The site on this Sulfolobaceae AAA family ATPase poses a mixed chemical problem. Its helices expose hydrophobic side chains among charged ones, and beside them a strand offers backbone hydrogen bonds. A binder has to cover the greasy surface while accommodating the polar groups. Every structure and outcome here was computed, with no measured affinity behind it.

Target sequence: MKISDFVFEKGSVVSLYGVAGSGKTNIILQVINEITPSLYISTEGVSYQARVEGIRWKKDVYFANTNNIFELVSIIIKATKLNLKLISVDTINRFYRESRKVKDLEYPILMLLALSRESNVKVLLSWEVAGNNRVSGEKFMRKISEDILRVTKNYIIGNLRVCKFKISSNGVEGCL

Starting minibinder, 63 residues: EEDLEELIELFLKRRDADKFFKVDKDELKEFIKEVLKRDLAVIYKSKNSKDGDYYFEEVLVKN

This is the structural model for those sequences.
Amino acid sequence: MKISDFVFEKGSVVSLYGVAGSGKTNIILQVINEITPSLYISTEGVSYQARVEGIRWKKDVYFANTNNIFELVSIIIKATKLNLKLISVDTINRFYRESRKVKDLEYPILMLLALSRESNVKVLLSWEVAGNNRVSGEKFMRKISEDILRVTKNYIIGNLRVCKFKISSNGVEGCL
Amino acid sequence: EEDLEELIELFLKRRDADKFFKVDKDELKEFIKEVLKRDLAVIYKSKNSKDGDYYFEEVLVKN
Repeated sequence: MKISDFVFEKGSVVSLYGVAGSGKTNIILQVINEITPSLYISTEGVSYQARVEGIRWKKDVYFANTNNIFELVSIIIKATKLNLKLISVDTINRFYRESRKVKDLEYPILMLLALSRESNVKVLLSWEVAGNNRVSGEKFMRKISEDILRVTKNYIIGNLRVCKFKISSNGVEGCL
Repeated sequence: EEDLEELIELFLKRRDADKFFKVDKDELKEFIKEVLKRDLAVIYKSKNSKDGDYYFEEVLVKN
């Protein structure tokens, strides 16, 4: 079973959560190369680029960096023009955490859900976990997600199902 | 270059079915106007070099 098959087994709008360093970004980068055309949107700067070394990217994989809510919404609007099969945001709750404005979570999610429902686009969201292991915006995550997966060092954990994975220099191997 | 009203219709089409979202149409419209006015974000397409390195090529998407 490919990682993307596991991730989207239960729905088209899927959320990942887990502590920093658990491998959420590695999982997302693997999935966007498995389902193309695809777009990866970073709210975490350019640090993901160090993880992409050694990966052979398909030609229809797109990337965007965003530093604020205006840029995030701008990229989602531009994405409507790209005939995508998959959009991912890593992390969707970053700007909400910084601003405490619910609209900074609500607007991008509303737009992504609209794309998913009206254009048959898969949506993969990661959620930043606070120091007390709580997801900032958890009520949104649980309300809007068709599936919610916890990422740990070697496992993606869903409801009554699990995917073992291994990070390598060429990407993510899984499900093992 | 996108028709603002078409964007708003797309994004709000399912709002009433999803009563969780309490988004005001006029507020969203003004927010999207400001987003389109600023238009600083860029989408890149990945490429791989023959030496195994990768690089990004800008993809121009008009508003």

The starting binder, the first lead, laid two helices and their connecting loop against the target's helices, and paired its first strand with the target's strand around Phe63. Each design mutated the current lead and was compared with it.

## Design 1: L12A, F21L, K22R

In the binder's loop, Phe21 packed against target Glu106, Ile109, Leu110, Leu113 and Ile144, and Lys22's backbone hydrogen-bonded to Glu106; Leu12 had no steady partner. Predicted binding was reduced. Leu21 reached only target Leu110 and Phe140, and the hydrogen bond disappeared. These uncompensated losses may have contributed, though no single mutation can be blamed.

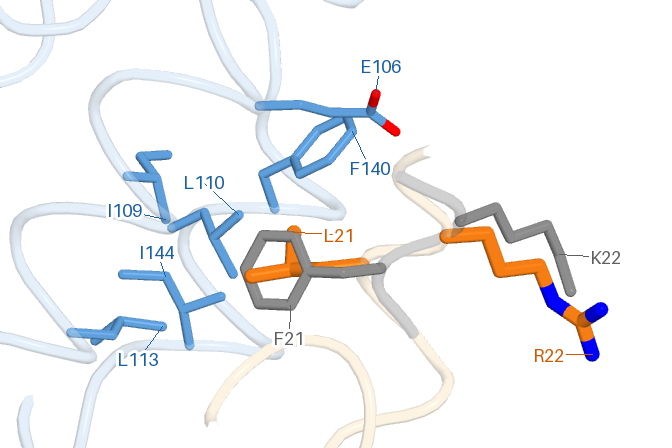
F21L and K22R near target Glu106, Leu110 and Phe140, with old side chains gray, new ones orange and target residues blue. In every panel, a dashed line is a polar contact in that particular model; the text counts only contacts that most of the models share.

## Design 2: L10N, F56Y, V59I

Binder Leu10 lay against target Glu118, Phe56 in the second strand against Phe63, and Val59 against Tyr62. Predicted binding was unchanged. Asn10 only grazed the target, but Tyr56 and Ile59 kept their partners and Tyr56 added target Gln49. Retaining an aromatic ring probably preserved the fit at 56.

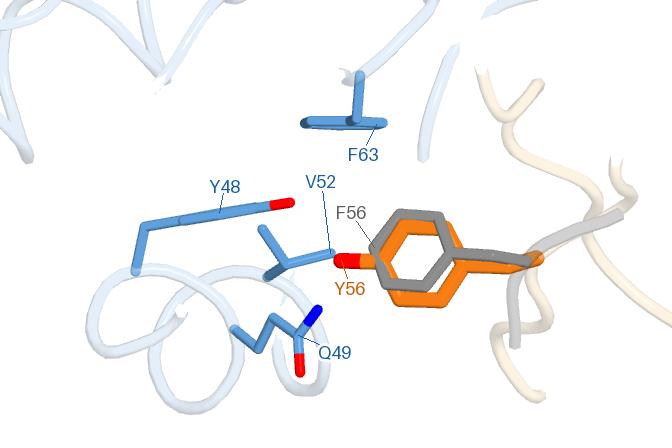
F56Y beside target Gln49 and Phe63.

## Design 3: L10A, L12Y, F31N

Phe31, in the binder's second helix, covered target Ile69, Phe70, Val73 and Tyr107. Leu10 met target Glu118, while Leu12 had no lasting contact. The modelled interface deteriorated sharply, leaving no reliable placement to inspect. A small polar amide facing that hydrophobic patch was a plausible cause.

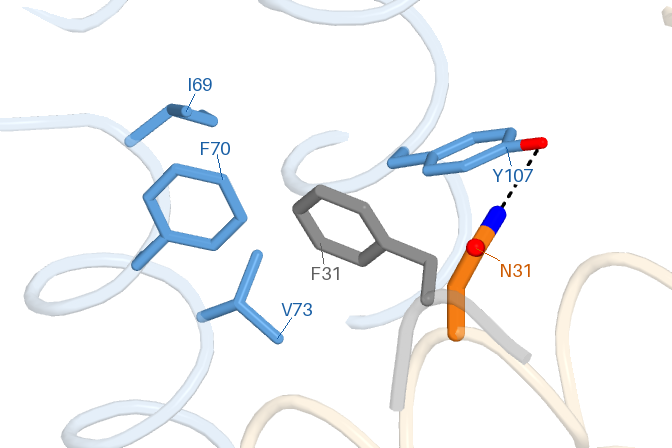
F31N with target Ile69, Phe70, Val73 and Tyr107.

## Design 4: R14L, K22N, F56H

Binder Arg14 brushed target Arg117, Lys22's backbone bonded to Glu106, and Phe56 rested on Phe63. The combination was predicted to be harmful. Leu14 gained packing on target Leu110, Leu113 and Ala114, but Asn22 lost the bond and His56 had no steady contact. The more polar histidine may have covered Phe63 poorly.

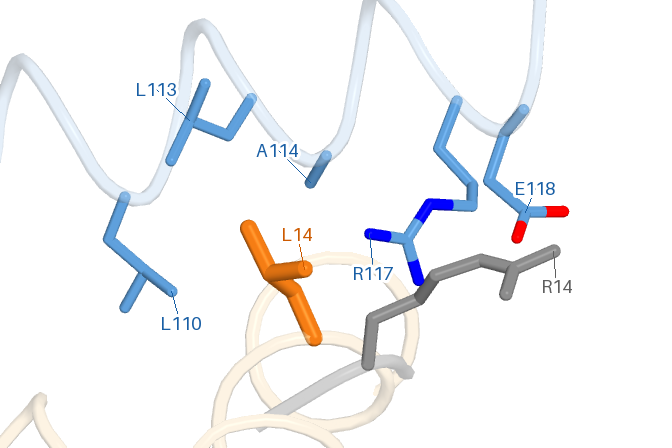
R14L near target Leu110, Leu113, Ala114 and Arg117.

## Design 5: A17I, L36Y

Ala17 in the binder's first helix had no regular partner, and Leu36 in the second touched target Ile77. The pair was predicted to be harmless. Tyr36 kept that contact and Ile17 merely skimmed target Arg117, so the extra bulk apparently buried little new surface.

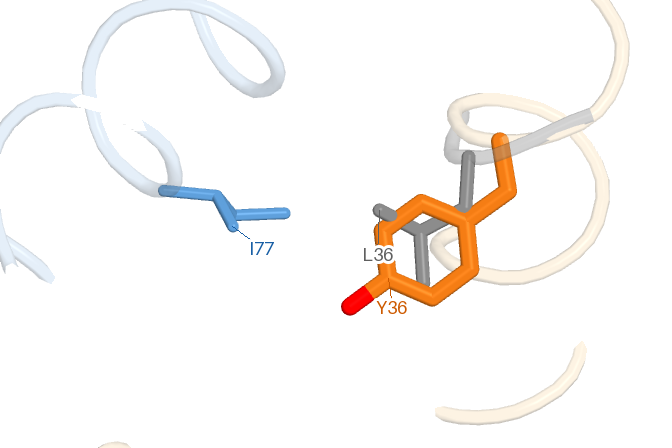
L36Y beside target Ile77.

## Design 6: V23R, Y44I, V61Q

Binder Val23 packed on target Glu106, Tyr107 and Leu110, Tyr44 paired backbones with Phe63, and Val61 contacted Lys78 and Lys81. These mutations were expected to hurt. Arg23 found no stable partner, Gln61 kept only Lys78, and Ile44 traded strand pairing for packing on target Tyr62, Ile75 and Leu82. Binder Asp39 also lost its salt bridge to Lys78, suggesting disruption in several places.

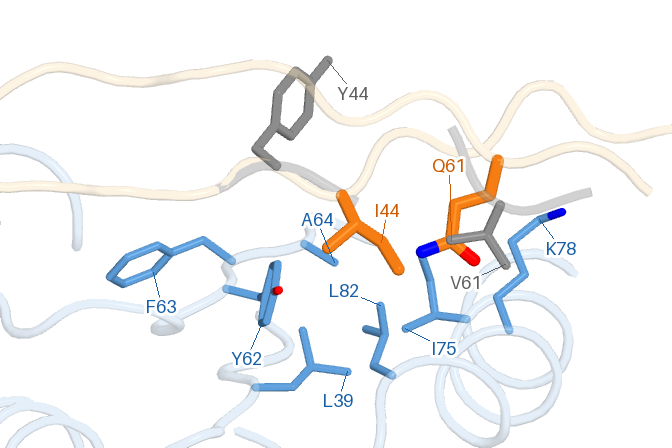
Y44I and V61Q near target Tyr62, Phe63, Ile75 and Lys78.

## Design 7: L28N, Y54I

Leu28 in the binder's second helix leaned on target Tyr107, and loop residue Tyr54 grazed Glu53. Predicted binding was greatly reduced. Asn28 hydrogen-bonded to Tyr107 and Ile54 reached target Trp57, but binder Val23 lost Tyr107 and Leu110, and Lys22 lost its bond to Glu106. A polar residue at 28 may have unsettled the adjoining loop.

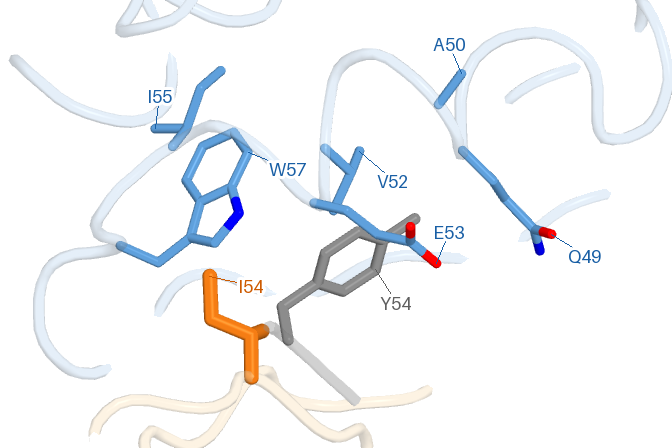
Y54I near target Glu53 and Trp57.

## Design 8: F21H, I32L, V35R

Binder Val35 sat on target Phe70, Val73 and Ser74, Ile32 just reached Ile77, and Phe21 occupied the patch around Leu110. The set was predicted to be very harmful, and no trustworthy complex emerged. A long, charged arginine in valine's largely hydrophobic seat was the likeliest culprit, although it was never tested alone.

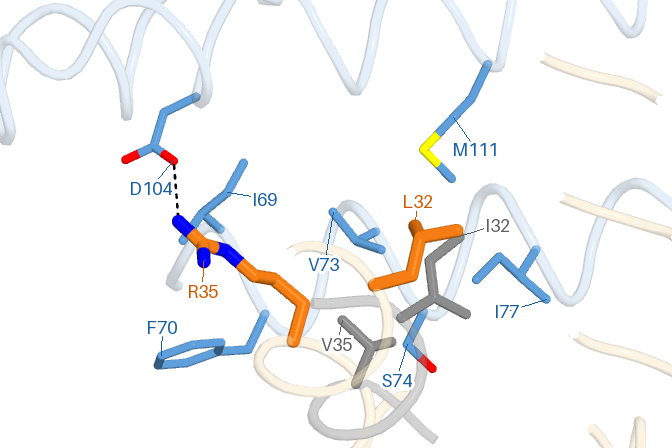
V35R and I32L near target Phe70, Val73, Ser74 and Ile77.

## Design 9: F21K, V23I

Binder Phe21 and Val23 shared target Glu106 and Leu110, with Phe21 also reaching Ile109, Leu113 and Ile144, and Val23 reaching Tyr107. Predicted binding stayed about level. Lys21 made no steady contact and Ile23 kept only Leu110, but binder Phe20 picked up Glu106 and Ile109. That neighbouring ring probably compensated.

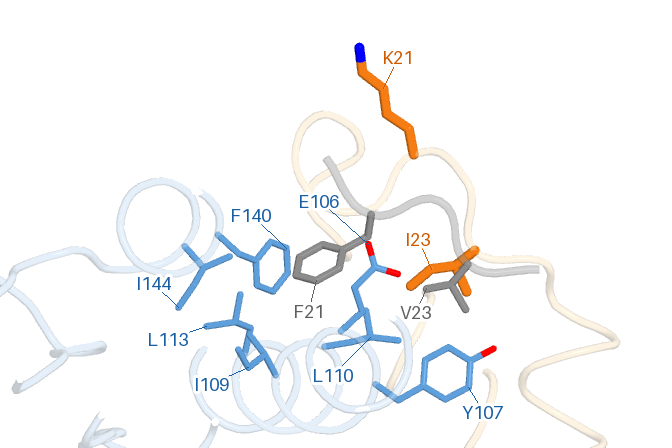
F21K and V23I near target Glu106, Ile109 and Leu110.

## Design 10: E2R, F21K, V23I

The same two mutations on the target's Leu110 patch were joined by one at binder Glu2, which had no steady contact. The modelled interface neither improved nor deteriorated. Binder Phe20 again took up Glu106 and Ile109. Arg2 hydrogen-bonded to target Thr80 without evident benefit, perhaps because an exposed bond competes with water.

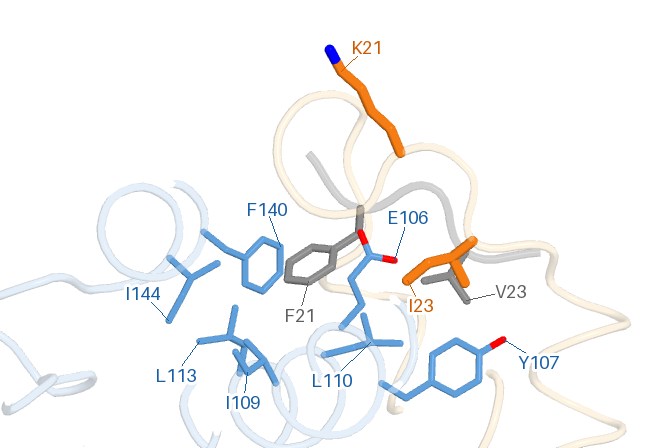
F21K and V23I with target Glu106, Tyr107 and Leu110.

## Design 11: E1M, K13M

Binder Lys13 formed a salt bridge with target Glu118, while Glu1 had no fixed partner. The mutations were predicted to be harmless. Met13 still packed on Glu118, and Met1 brushed target Thr80 and Lys81. Binder Asp18 gained a salt bridge to Lys143 as Glu27 lost one to Lys103, suggesting that these surface pairs were replaceable.

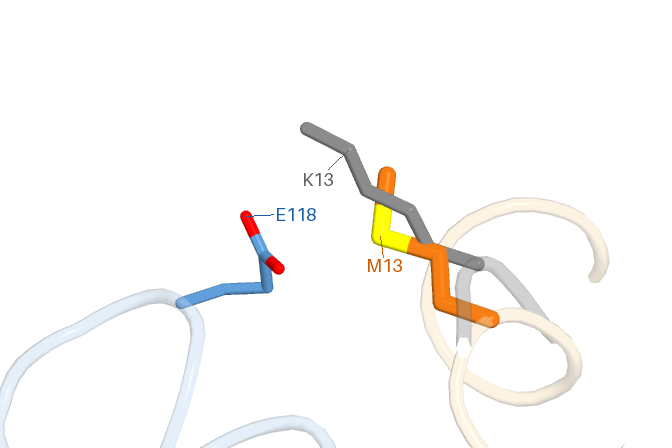
K13M beside target Glu118.

## Design 12: E27G, F31N, Y54E

Binder Glu27 paired with target Lys103, Phe31 covered the Phe70 patch, and Tyr54 skimmed Glu53. Predicted binding fell steeply. Asn31 kept target Phe70 and Tyr107 but lost Ile69 and Val73, Gly27 could form no salt bridge, and Glu54 had no steady contact. Poorer hydrophobic cover, perhaps compounded by glycine loosening the helix, could explain the loss.

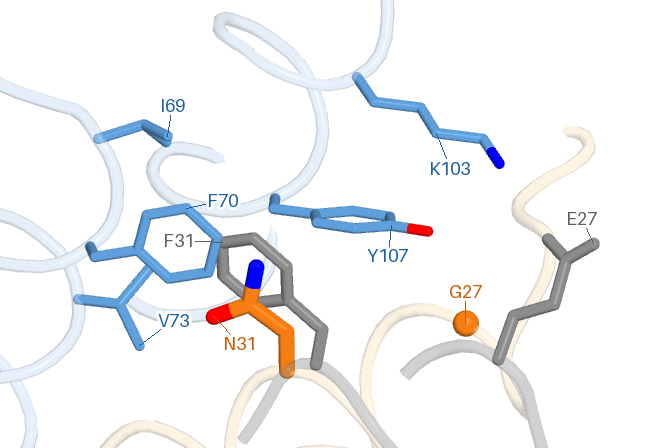
F31N and E27G near target Phe70, Val73, Lys103 and Tyr107.

## Design 13: F31V, Y44W, K45S

Besides Phe31 on the target's Phe70 patch, this design altered the binder's first strand, where Tyr44 paired with Phe63 and Lys45 formed a salt bridge with Asp60. The modelled interface deteriorated. Trp44 preserved the pairing, but Ser45 lost Asp60 and Val31 lost target Ile69. Valine may have been too small to replace a ring.

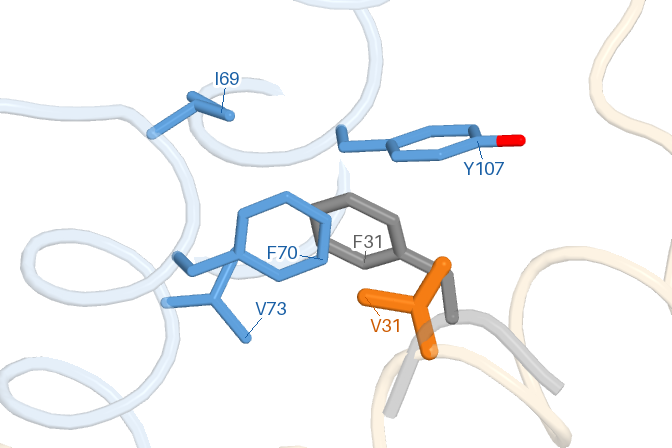
F31V facing target Ile69, Phe70, Val73 and Tyr107.

## Design 14: I43L, K45L, G52T

Binder Ile43 nestled among target Tyr62, Ile75, Lys78 and Leu82, Lys45 contacted Asp60 and Tyr62, and Gly52 had no steady partner. No appreciable change in binding was predicted. Leu43 packed on target Leu39, Ile75 and Lys78, and Thr52 grazed Arg56. Leu45 kept both neighbours without the salt bridge, suggesting that packing sufficed there.

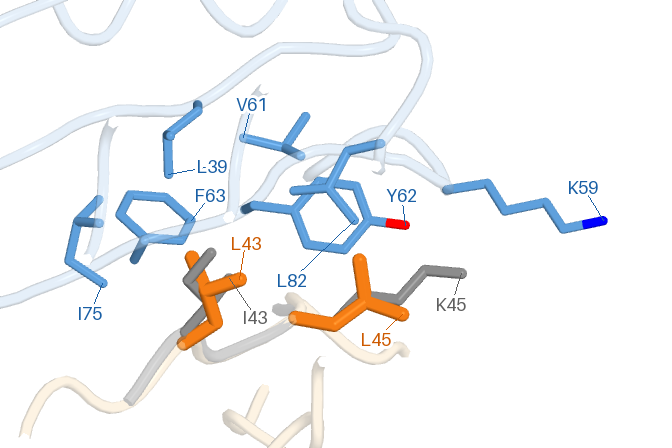
I43L and K45L near target Leu39, Tyr62 and Ile75.

## Design 15: F31Y, V35I, S46L

Binder Phe31 and Val35 shared target Phe70 and Val73. In the first strand, Ser46 touched target Trp57 and Phe63 and hydrogen-bonded to Val61. Predicted binding improved, and this became the current lead. Tyr31 and Ile35 kept the shared contacts, although Tyr31 lost target Ile69. Leu46 retained its packing and backbone pairing, while binder Leu40 gained Phe70 and Glu71. Larger side chains probably filled the interface better, but their contributions could not be separated.

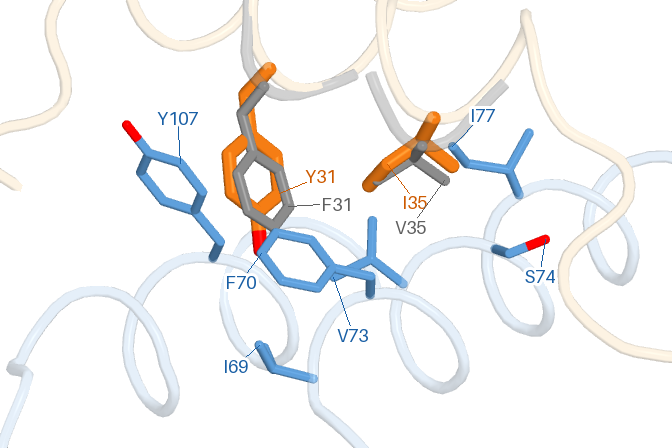
F31Y and V35I against target Phe70, Val73, Ser74 and Tyr107.

## Design 16: A41G, V42T

In the loop before the binder's first strand, Ala41 packed on target Glu71 and Ile75 and bonded through its backbone to Lys78; Val42 lightly touched Phe63, Ala64, Ile75 and Lys78. The pair was predicted to be helpful and was carried into the current lead. Gly41 kept only the hydrogen bond and Thr42's contacts remained light, but binder Leu40 gained a backbone bond to target Ser74. Glycine's flexibility may have let the loop settle.

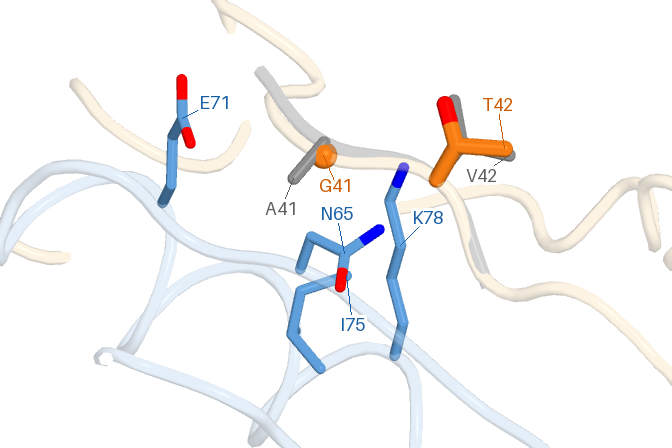
A41G and V42T near target Asn65, Glu71, Ile75 and Lys78.

## Design 17: K22D, F56L

In the current lead, Lys22's backbone bonded to target Glu106, and Phe56 packed on target Gln49 and Phe63. The mutations were expected to hurt. Asp22 kept the bond, but Leu56 scarcely reached Phe63 and binder Leu46 lost target Val52. Losing the ring, or placing an acid near Glu106, could account for this.

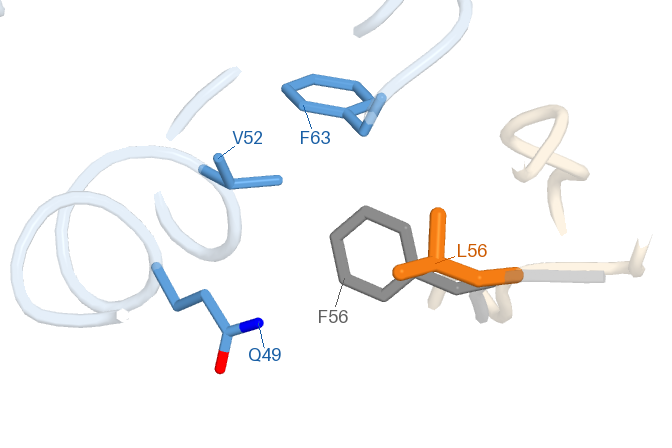
F56L near target Gln49, Val52 and Phe63.

## Design 18: L10Q, F56H

Binder Leu10 lay on target Ala114 and Glu118, and Phe56 on Gln49 and Phe63. Predicted binding was reduced. Gln10 kept only Glu118, binder Lys13 lost its salt bridge, and His56 just brushed Gln49. Since a polar residue at 10 had been tolerated in design 2, losing the cover over Phe63 seemed the likelier cause.

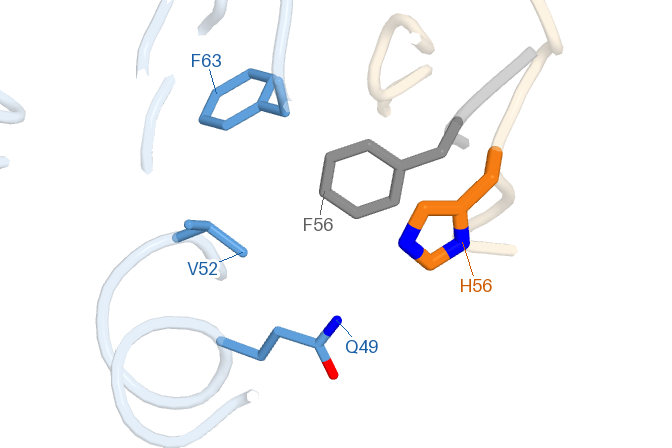
F56H near target Gln49, Val52 and Phe63.

## What the target wants

Design 16 was the best overall, carrying F31Y, V35I, A41G, V42T and S46L. Its modelled interface was confident, and its predicted binding far better than the starting binder's.

Final sequence: EEDLEELIELFLKRRDADKFFKVDKDELKEYIKEILKRDLGTIYKLKNSKDGDYYFEEVLVKN

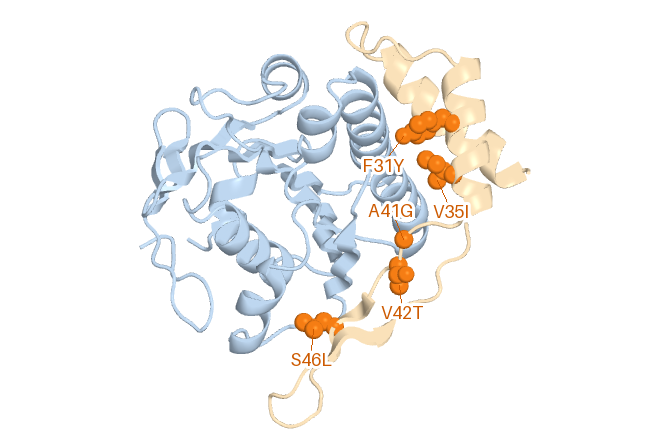
The final complex, with the target pale blue, the binder pale orange and side chains differing from the start as orange spheres.

Although mutations were always tested in groups, the predictions favored a consistent arrangement. Over target Phe70, Val73 and Tyr107, they favored an aromatic at binder position 31, flanked by aliphatic residues at 28 and 35. Along the target's strand, they favored backbone pairing at binder 44, hydrophobic residues at 43 and 46, and phenylalanine or tyrosine at 56 over target Phe63. Glycine and threonine at binder 41 and 42 suited the loop leading into that pairing.

The binder's loop at 20 to 23 appeared to need hydrophobic cover for target Ile109 and Leu110, though Phe20 could partly stand in for Phe21. Individual surface salt bridges seemed expendable. The substitutions to avoid, judging by the designs with reduced predicted binding, were asparagine at binder 28 or 31, valine at 31, arginine at 23 or 35, histidine or leucine at 56, and possibly replacements for Lys22.